# Reading substitutions in a minibinder against a bacterial AP lyase

The starting design was a 70-residue, four-helix minibinder set against a bacterial DNA-(apurinic or apyrimidinic site) lyase.

Target sequence: MSPAASHRLRLRVPEPFELDVVLRGHGWVALAPHVYDRERIRWSTTVDLSAVGARGPVVDLDLRQRDGAVLEAQVRARAPLDRTMLARVREALVTSLALDFELEPFWARCADTPRLAWVQQRGAGRLLRSPTLFEDLLKLLMTTNCSWANTESMVTRTTSALGRRGPSGRHAFPSARACARQDEAFWRDVARVGYRASHCRALAQGFASGQLSRADFDDPSLATDEVRRRLLALPGFGPYAAGQALRLLGRFDDLALDSWVRSRAAELHGLVSGDASGSDRAIAACYAEFDEYAGLALWMDVTRAWHTPGSGED

Starting binder: MSFDELEDLAKKMSDDPEFMEKFKELMKNNGGDFKAMMKLARDLAKKLGHDLTDDEVEKLMFMLYMFYIQ

In silico complex, binder last:
């Protein structure tokens, strides 16, 4: 019914840059509202601009990499966007693609480390995030103690039930305020998040009331141990979820260890299995030269095969 | 194997509850036993008709970790 409006945004990114590497850096691209065409390397998503700032519409985004280090986003809205709304779209993309990460020092260290030279060569190290910290944290709660298929289902049910629709009909991920209006029965019966119901509700209420904000976690004056302690204090956040959140916050001095990371790192470095504390310290020692980037170096090292093109396919 | 073919294989292997239980157990204990995990995954893939390279097995295991275990 409303006339559609379309805008083009161009973003210049530091070279080298590969959109596919960012989108596949971990599992977020498989979750609503994202749609990823791997064959064409085209990323579609839907963003509620009122969640990124004050009032605003819901927009559909279709993004691809053009020649060199230029990203082109087609932005669709029900009405023309003014400069303020287009700036919010740009900000959401910068946040989502981690374009605000300063990776030149990390790449310099990778270039001198043969197993990690690929990281510098491909400009790797940017990991897909959400436009808001609330979205990242709620999705992390939904990853705990379940299969990825269950995570996908919980995110989809929550997004379909509470998310505002863009011009395409696709739902944006819901705002903290929309989530906070729901009682615990919504989380149990509609989103079907199981034991996480009270945790999801508390997180949404915290962000909607202003008791929690991005600044509580991403203030650069905060030490990483303090940010970790604050994340661990969130209902439902254990060491795994806190570690993942630290990685998305750019706190790469945290190793964000889990079972896969431990097993792959031990094999890569020929580490002999000991008690868990001794093994973790040995892994940390292997990446100590990366200093504030140790956790990112580790993640790139243990995921190298994932980013390697298939034989004869690429 | 193509990426899509490996994805299809990972999905099929994730439907084998005995394999998934053993794979998760190997991954969790004492920092994991990566060589044993590779052997387990390679053996099931071979049973399903696929003789994979080391790179392909590692990609497959990462797919299982990222999309069927977490």
């Amino acid at each position: 019914m409303s006339p559609a409006a379309s805008h083009r945004l161009r973003l210049r990114v530091p070279e080298p840059f590969e959109l596919d590497v960012v989108l596949r850096g971990h599992g977020w691209v498989a979750l609503a509202p994202h749609v990823y065409d791997r064959e064409r390397i085209r990323w579609s998503t839907t963003v509620d601009l009122s969640a990124v700032g004050a009032r605003g519409p819901v927009v559909d985004l279709d993004l691809r990499q053009r020649d060199g280090a230029v990203l082109e986003a087609q932005v669709r809205a029900r009405a023309p966007l003014d400069r303020t709304m287009l700036a919010r779209v740009r900000e959401a993309l910068v946040t989502s693609l981690a374009l605000d990460f300063e990776l030149e020092p990390f790449w310099a260290r990778c270039a001198d480390t043969p197993r990690l030279a690929w990281v510098q060569q491909r400009g790797a190290g940017r990991l897909l995030r959400s436009p808001t910290l609330f979205e990242d944290l709620l999705k992390l709660l939904m990853t705990t103690n379940c299969s990825w298929a269950n995570t996908e289902s919980m995110v989809t049910r929550t997004t379909s039930a509470l998310g505002r629709r863009g011009p395409s009909g696709r739902h944006a991920f819901p705002s903290a305020r929309a989530c906070a209006r729901q009682d615990e029965a919504f989380w149990r019966d509609v989103a079907r998040v199981g034991y996480r119901a009270s945790h999801c509700r508390a997180l949404a209420q915290g962000f909607a009331s202003g008791q929690l904000s991005r600044a509580d976690f991403d203030d650069p004056s905060l030490a990483t141990d303090e940010v970790r302690r604050r994340l661990l204090a969130l209902p439902g956040f254990g060491p795994y979820a806190a570690g993942q959140a630290l990685r998305l916050l750019g706190r790469f001095d945290d190793l964000a260890l889990d079972s896969w990371v431990r097993s792959r790192a031990a094999e890569l470095h020929g580490l002999v299995s000991g008690d868990a504390s001794g093994s973790d310290r040995a892994i940390a020692a292997c990446y100590a030269e990366f200093d504030e980037y140790a956790g990112l170096a580790l993640w790139m090292d243990v995921t190298r095969a994932w980013h390697t093109p298939g034989s004869g396919e690429d | 194997m193509s990426f899509d073919e490996l994805e299809d294989l990972a999905k099929k292997m994730s439907d084998d509850p005995e394999f998934m239980e053993k794979f998760k157990e190997l991954m969790k204990n004492n920092g994991g036993d990566f060589k044993a995990m590779m052997k387990l995954a390679r053996d099931l893939a071979k049973k399903l008709g696929h003789d994979l390279t080391d790179d392909e097995v590692e990609k497959l295991m990462f797919m299982l970790y990222m999309f069927y275990i977490q």

Binder helix 4 supplied most of the interface, laying F62, M63, Y65 and F67 across a surface built around target W148, W260 and W306. Binder M27 and F34 also met W260, while D4 and E7 formed salt bridges with target R38. All structures and rankings here came from a computer model's assessment of predicted interfaces, with nothing measured.

## 1. F23Y/F34W

This variant ranked higher than the start and became the best design so far. In helix 3, W34 lay against target W260, S263, R264 and E267, just as the phenylalanine had, and its larger ring may have covered them more fully. Y23 in helix 2 grazed W260, where F23 had made no consistent contact. Neither substitution was tested alone, so the credit could not be divided.

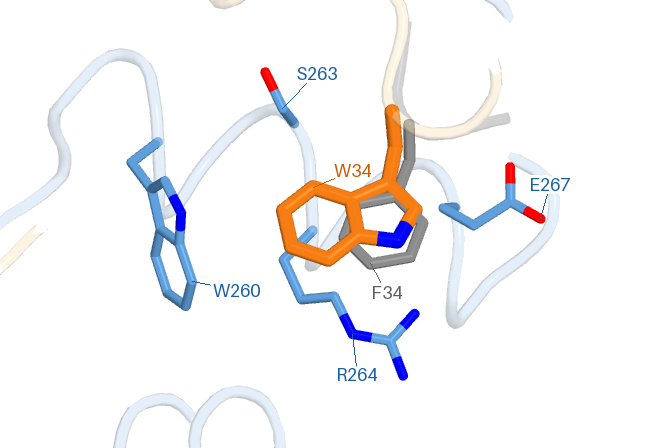
F34W beside target W260, S263, R264 and E267, with the old side chain gray, the new one orange and target residues blue. Throughout, dashed lines are the polar contacts of just the one model drawn; the text goes by what most predictions agree on, which may be fewer bonds.

## 2. M61F/F67Y

The pair ranked far lower than the best design so far. Both helix 4 positions gained contact: F61 rested on target W260, which methionine had only brushed, and Y67 added W306 while keeping target G27 and W148. The contacts did not explain the drop, though a crowded ring at 61 or a partly buried hydroxyl at 67 could have been costly.

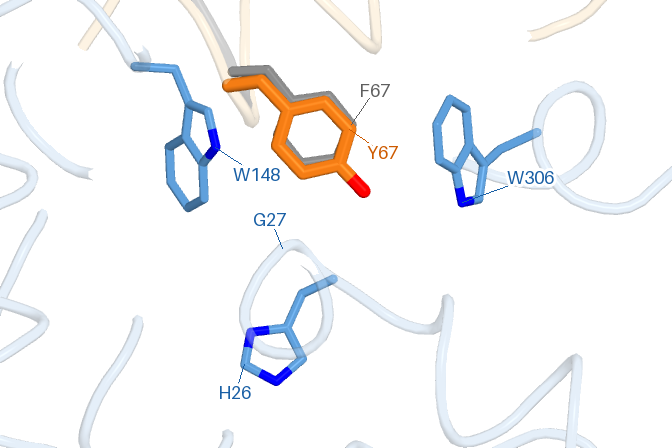
F67Y with target H26, G27, W148 and W306.

## 3. G32A/F67L

These substitutions ranked lower and were dropped. Loop residue 32 kept its backbone hydrogen bond to target S263, and L67 still reached target G27 and W148. Leucine may have fitted against tryptophan less well than a flat ring, or the loop may have needed glycine's flexibility.

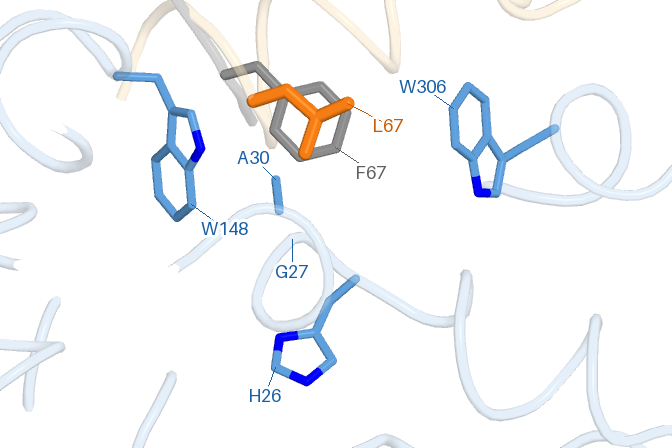
F67L among target H26, G27, A30, W148 and W306.

## 4. Y23R/E58Q

The variant fell far down the ranking. Binder E58 in helix 4 had formed a salt bridge with target R264 and touched A305, whereas neutral Q58 kept only a hydrogen bond to R264. Losing that charge pair was a plausible cause, but R23, still skimming W260, also put a charge where an aromatic ring had been.

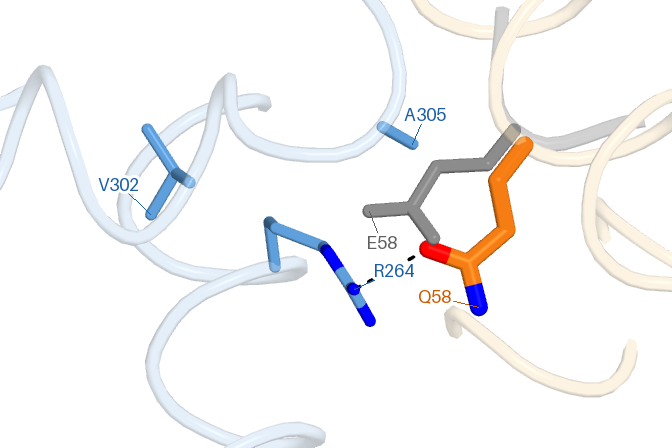
E58Q near target R264, V302 and A305.

## 5. F3E/Y65K

This combination ranked far lower, and the model could not place the binder reliably. F3 in helix 1 had leaned on target R38 and W306. Y65 in helix 4 had hydrogen-bonded to target D258 while lying against W260 and W299. Lysine could in principle pair with aspartate, but it lacks the ring that suited those tryptophans.

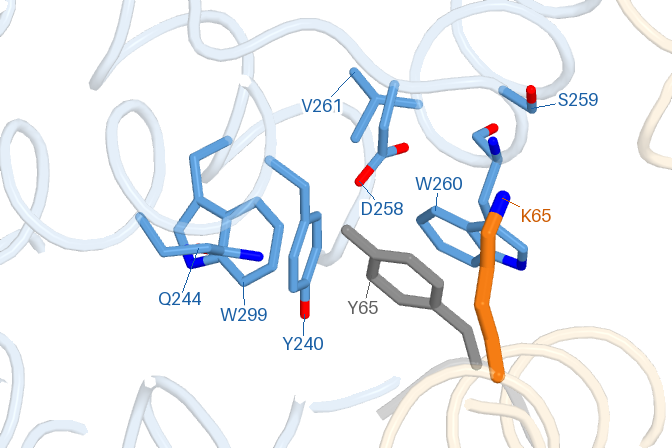
Y65K, laid onto the earlier design's pose, with target D258, W260 and W299 among the surrounding residues.

## 6. F3L/D55L/M61L

Together these ranked higher, giving a new best design so far. L3 kept the contacts with target R38 and W306 and added target R24. In helix 4, D55 had only grazed A305 and S311, while L55 settled against A305 and T308, whose methyl groups suit a nonpolar partner. L61 stayed at the fringe of W260. Better packing at 3 and 55 was a reasonable explanation, although no substitution was isolated.

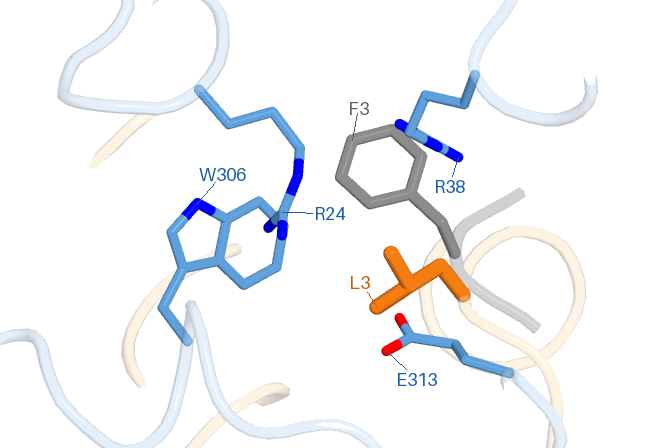
F3L with target R24, R38, W306 and E313.

## 7. L3E/I69Q

The ranking was essentially unchanged, so the variant was not kept. E3 traded leucine's packing for a salt bridge with target R24. Near the end of helix 4, where I69 had lacked a regular partner, Q69 touched target Y240 and made a backbone hydrogen bond with N145. Since glutamate was tolerated at 3 here, Y65K looked the likelier problem in variant 5.

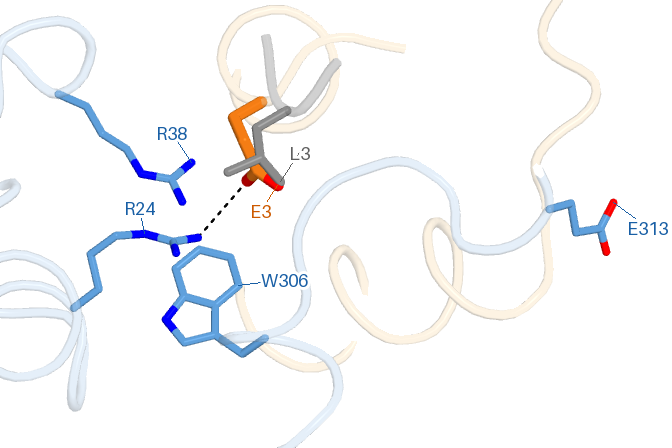
L3E beside target R24, R38, W306 and E313.

## 8. L3E/G31L/I69Q

This variant also ranked about level and was set aside. In place of glycine's glancing contacts, loop residue L31 reached a target patch including A266, L271 and V272. E3 paired with target R24 and R38, but binder D4 and E7 lost their bridges to R38, and Q69 made only light contact. Gains and losses may have cancelled.

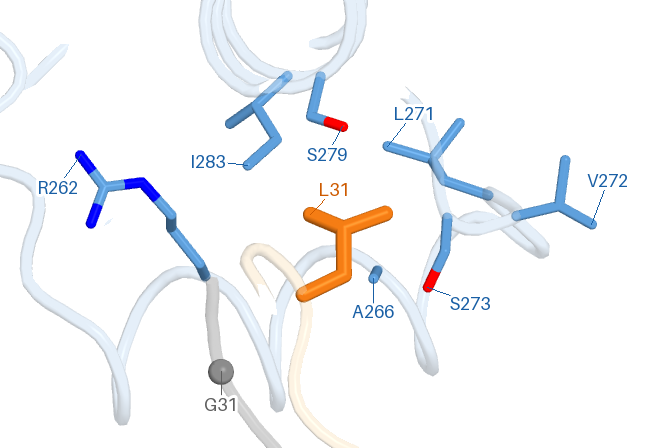
G31L with target A266, L271, V272 and their neighbours.

## 9. K11R/I69Q

Neither a rise nor a fall in rank followed, and the best design so far stayed. R11 in helix 1 formed a salt bridge with target E152, where lysine had found no lasting partner, and Q69 touched Y240. Salt bridges exposed to water often add little, which may have applied here.

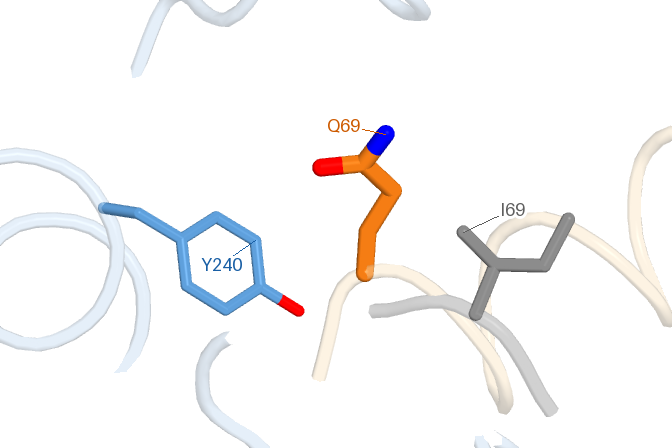
I69Q near target Y240, with the old binder laid onto the new pose.

## 10. N30H/I69Q

These substitutions ranked about the same and were not retained. Binder loop residue H30 kept asparagine's contact with target A276 and added hydrogen bonds to R262 and D280, while binder W34 lost its backbone bond to S263. Q69 now bonded to the backbone of C146. Its shifting partners across variants suggested that it had no settled site.

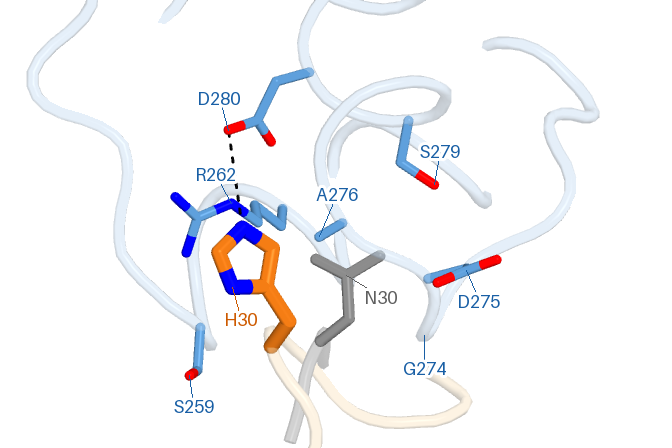
N30H with target R262, A276, D280 and nearby residues.

## 11. L6G/D33Y

This pair ranked lower. Position 6 had no stable target contact either way, and loop residue 33 only brushed S263 before and after. However, binder D4 and E7 lost their bridges to target R38, and G32 lost its bond to S263. Glycine may have loosened helix 1, though the tyrosine could also have disturbed its loop.

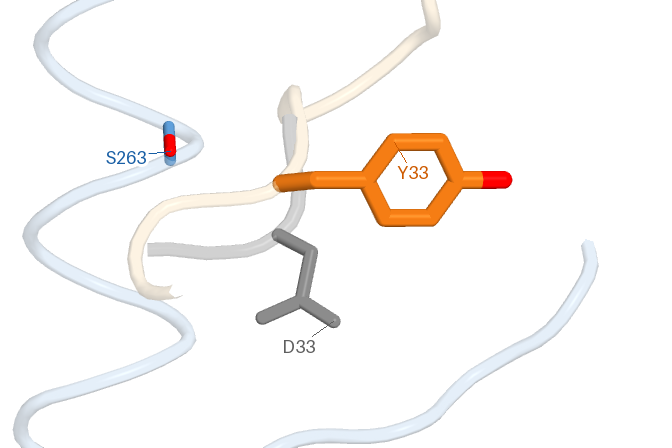
D33Y next to target S263.

## 12. Y23F/L61H/M63F

The triple substitution ranked far lower. F23 lost the light touch on target W260, H61 gained packing and a hydrogen bond there, and F63 met W306 as methionine had. Binder M66 lost target H26. As in variant 2, a ring at 61 accompanied a large drop, hinting at limited room without proving it.

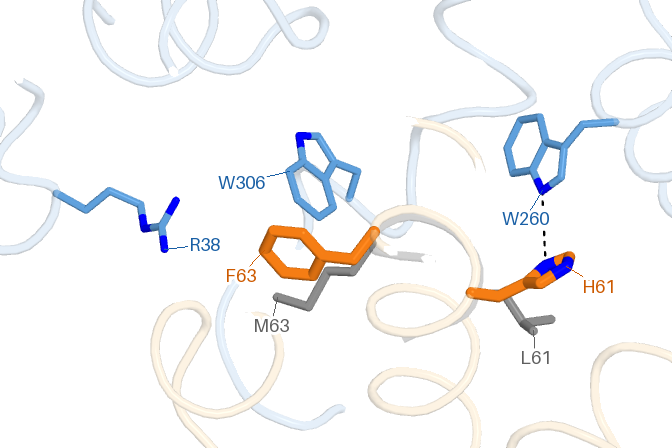
M63F and L61H with target R38, W260 and W306.

## 13. M1Q/K35H/E56G

This variant held about the same rank and was not adopted. Q1 went from methionine's faint contacts to resting on target E313, H35 met E267 as lysine had, and position 56 remained marginal. Binder T53 gained hydrogen bonds to G312, but these additions along the target's probably flexible tail brought no net benefit.

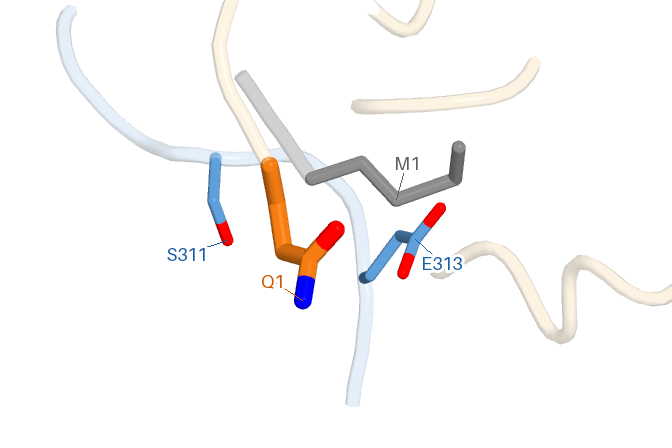
M1Q near target S311 and E313.

## 14. L3V/D4E/F62W

The variant ranked lower. The shorter V3 kept target R38 but lost R24 and W306, and E4 lost aspartate's salt bridge to R38. W62 retained phenylalanine's contacts with W260, W299, T303 and W306 and added target H26. The helix 1 losses could have explained the decline, although crowding by W62 remained possible.

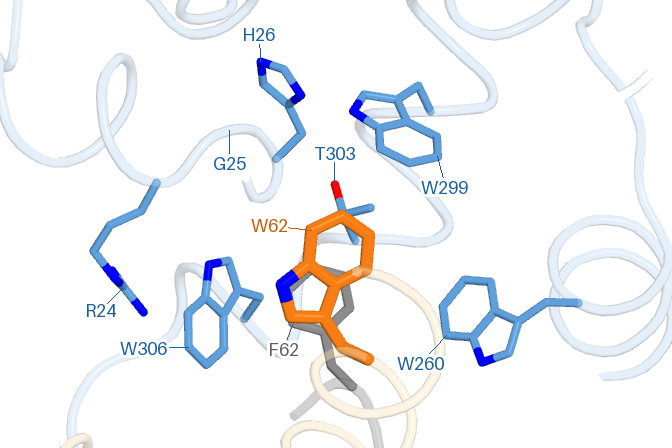
F62W among target H26, W260, W299, T303, W306 and neighbouring residues.

## What the predictions favored

Variant 6 was the best overall, carrying F3L/F23Y/F34W/D55L/M61L. It ranked far higher than the start, with a confidently predicted interface.

Final binder: MSLDELEDLAKKMSDDPEFMEKYKELMKNNGGDWKAMMKLARDLAKKLGHDLTDLEVEKLLFMLYMFYIQ

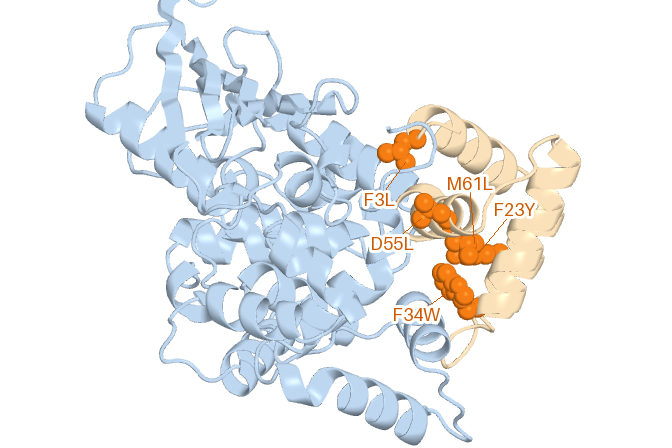
The final complex, with the target pale blue, the binder pale orange and side chains that differ from the start as orange spheres.

The predictions favored aromatic and nonpolar coverage of the target's tryptophans: binder M27 and W34 at W260, F62 between W260 and W306, M63 at W306, and F67 at W148. Binder Y65 supplied both a ring for W260 and W299 and a hydrogen bond for D258. Leucine suited 3, 55 and 61, while acidic residues at 4, 7 and 58 matched target R38 and R264.

Substitutions to avoid, with the caveat that each came with others, were rings at 61, lysine at 65, arginine at 23, glutamine at 58, glycine at 6 and replacements for F67. Extra polar contacts around the rim brought no predicted gain.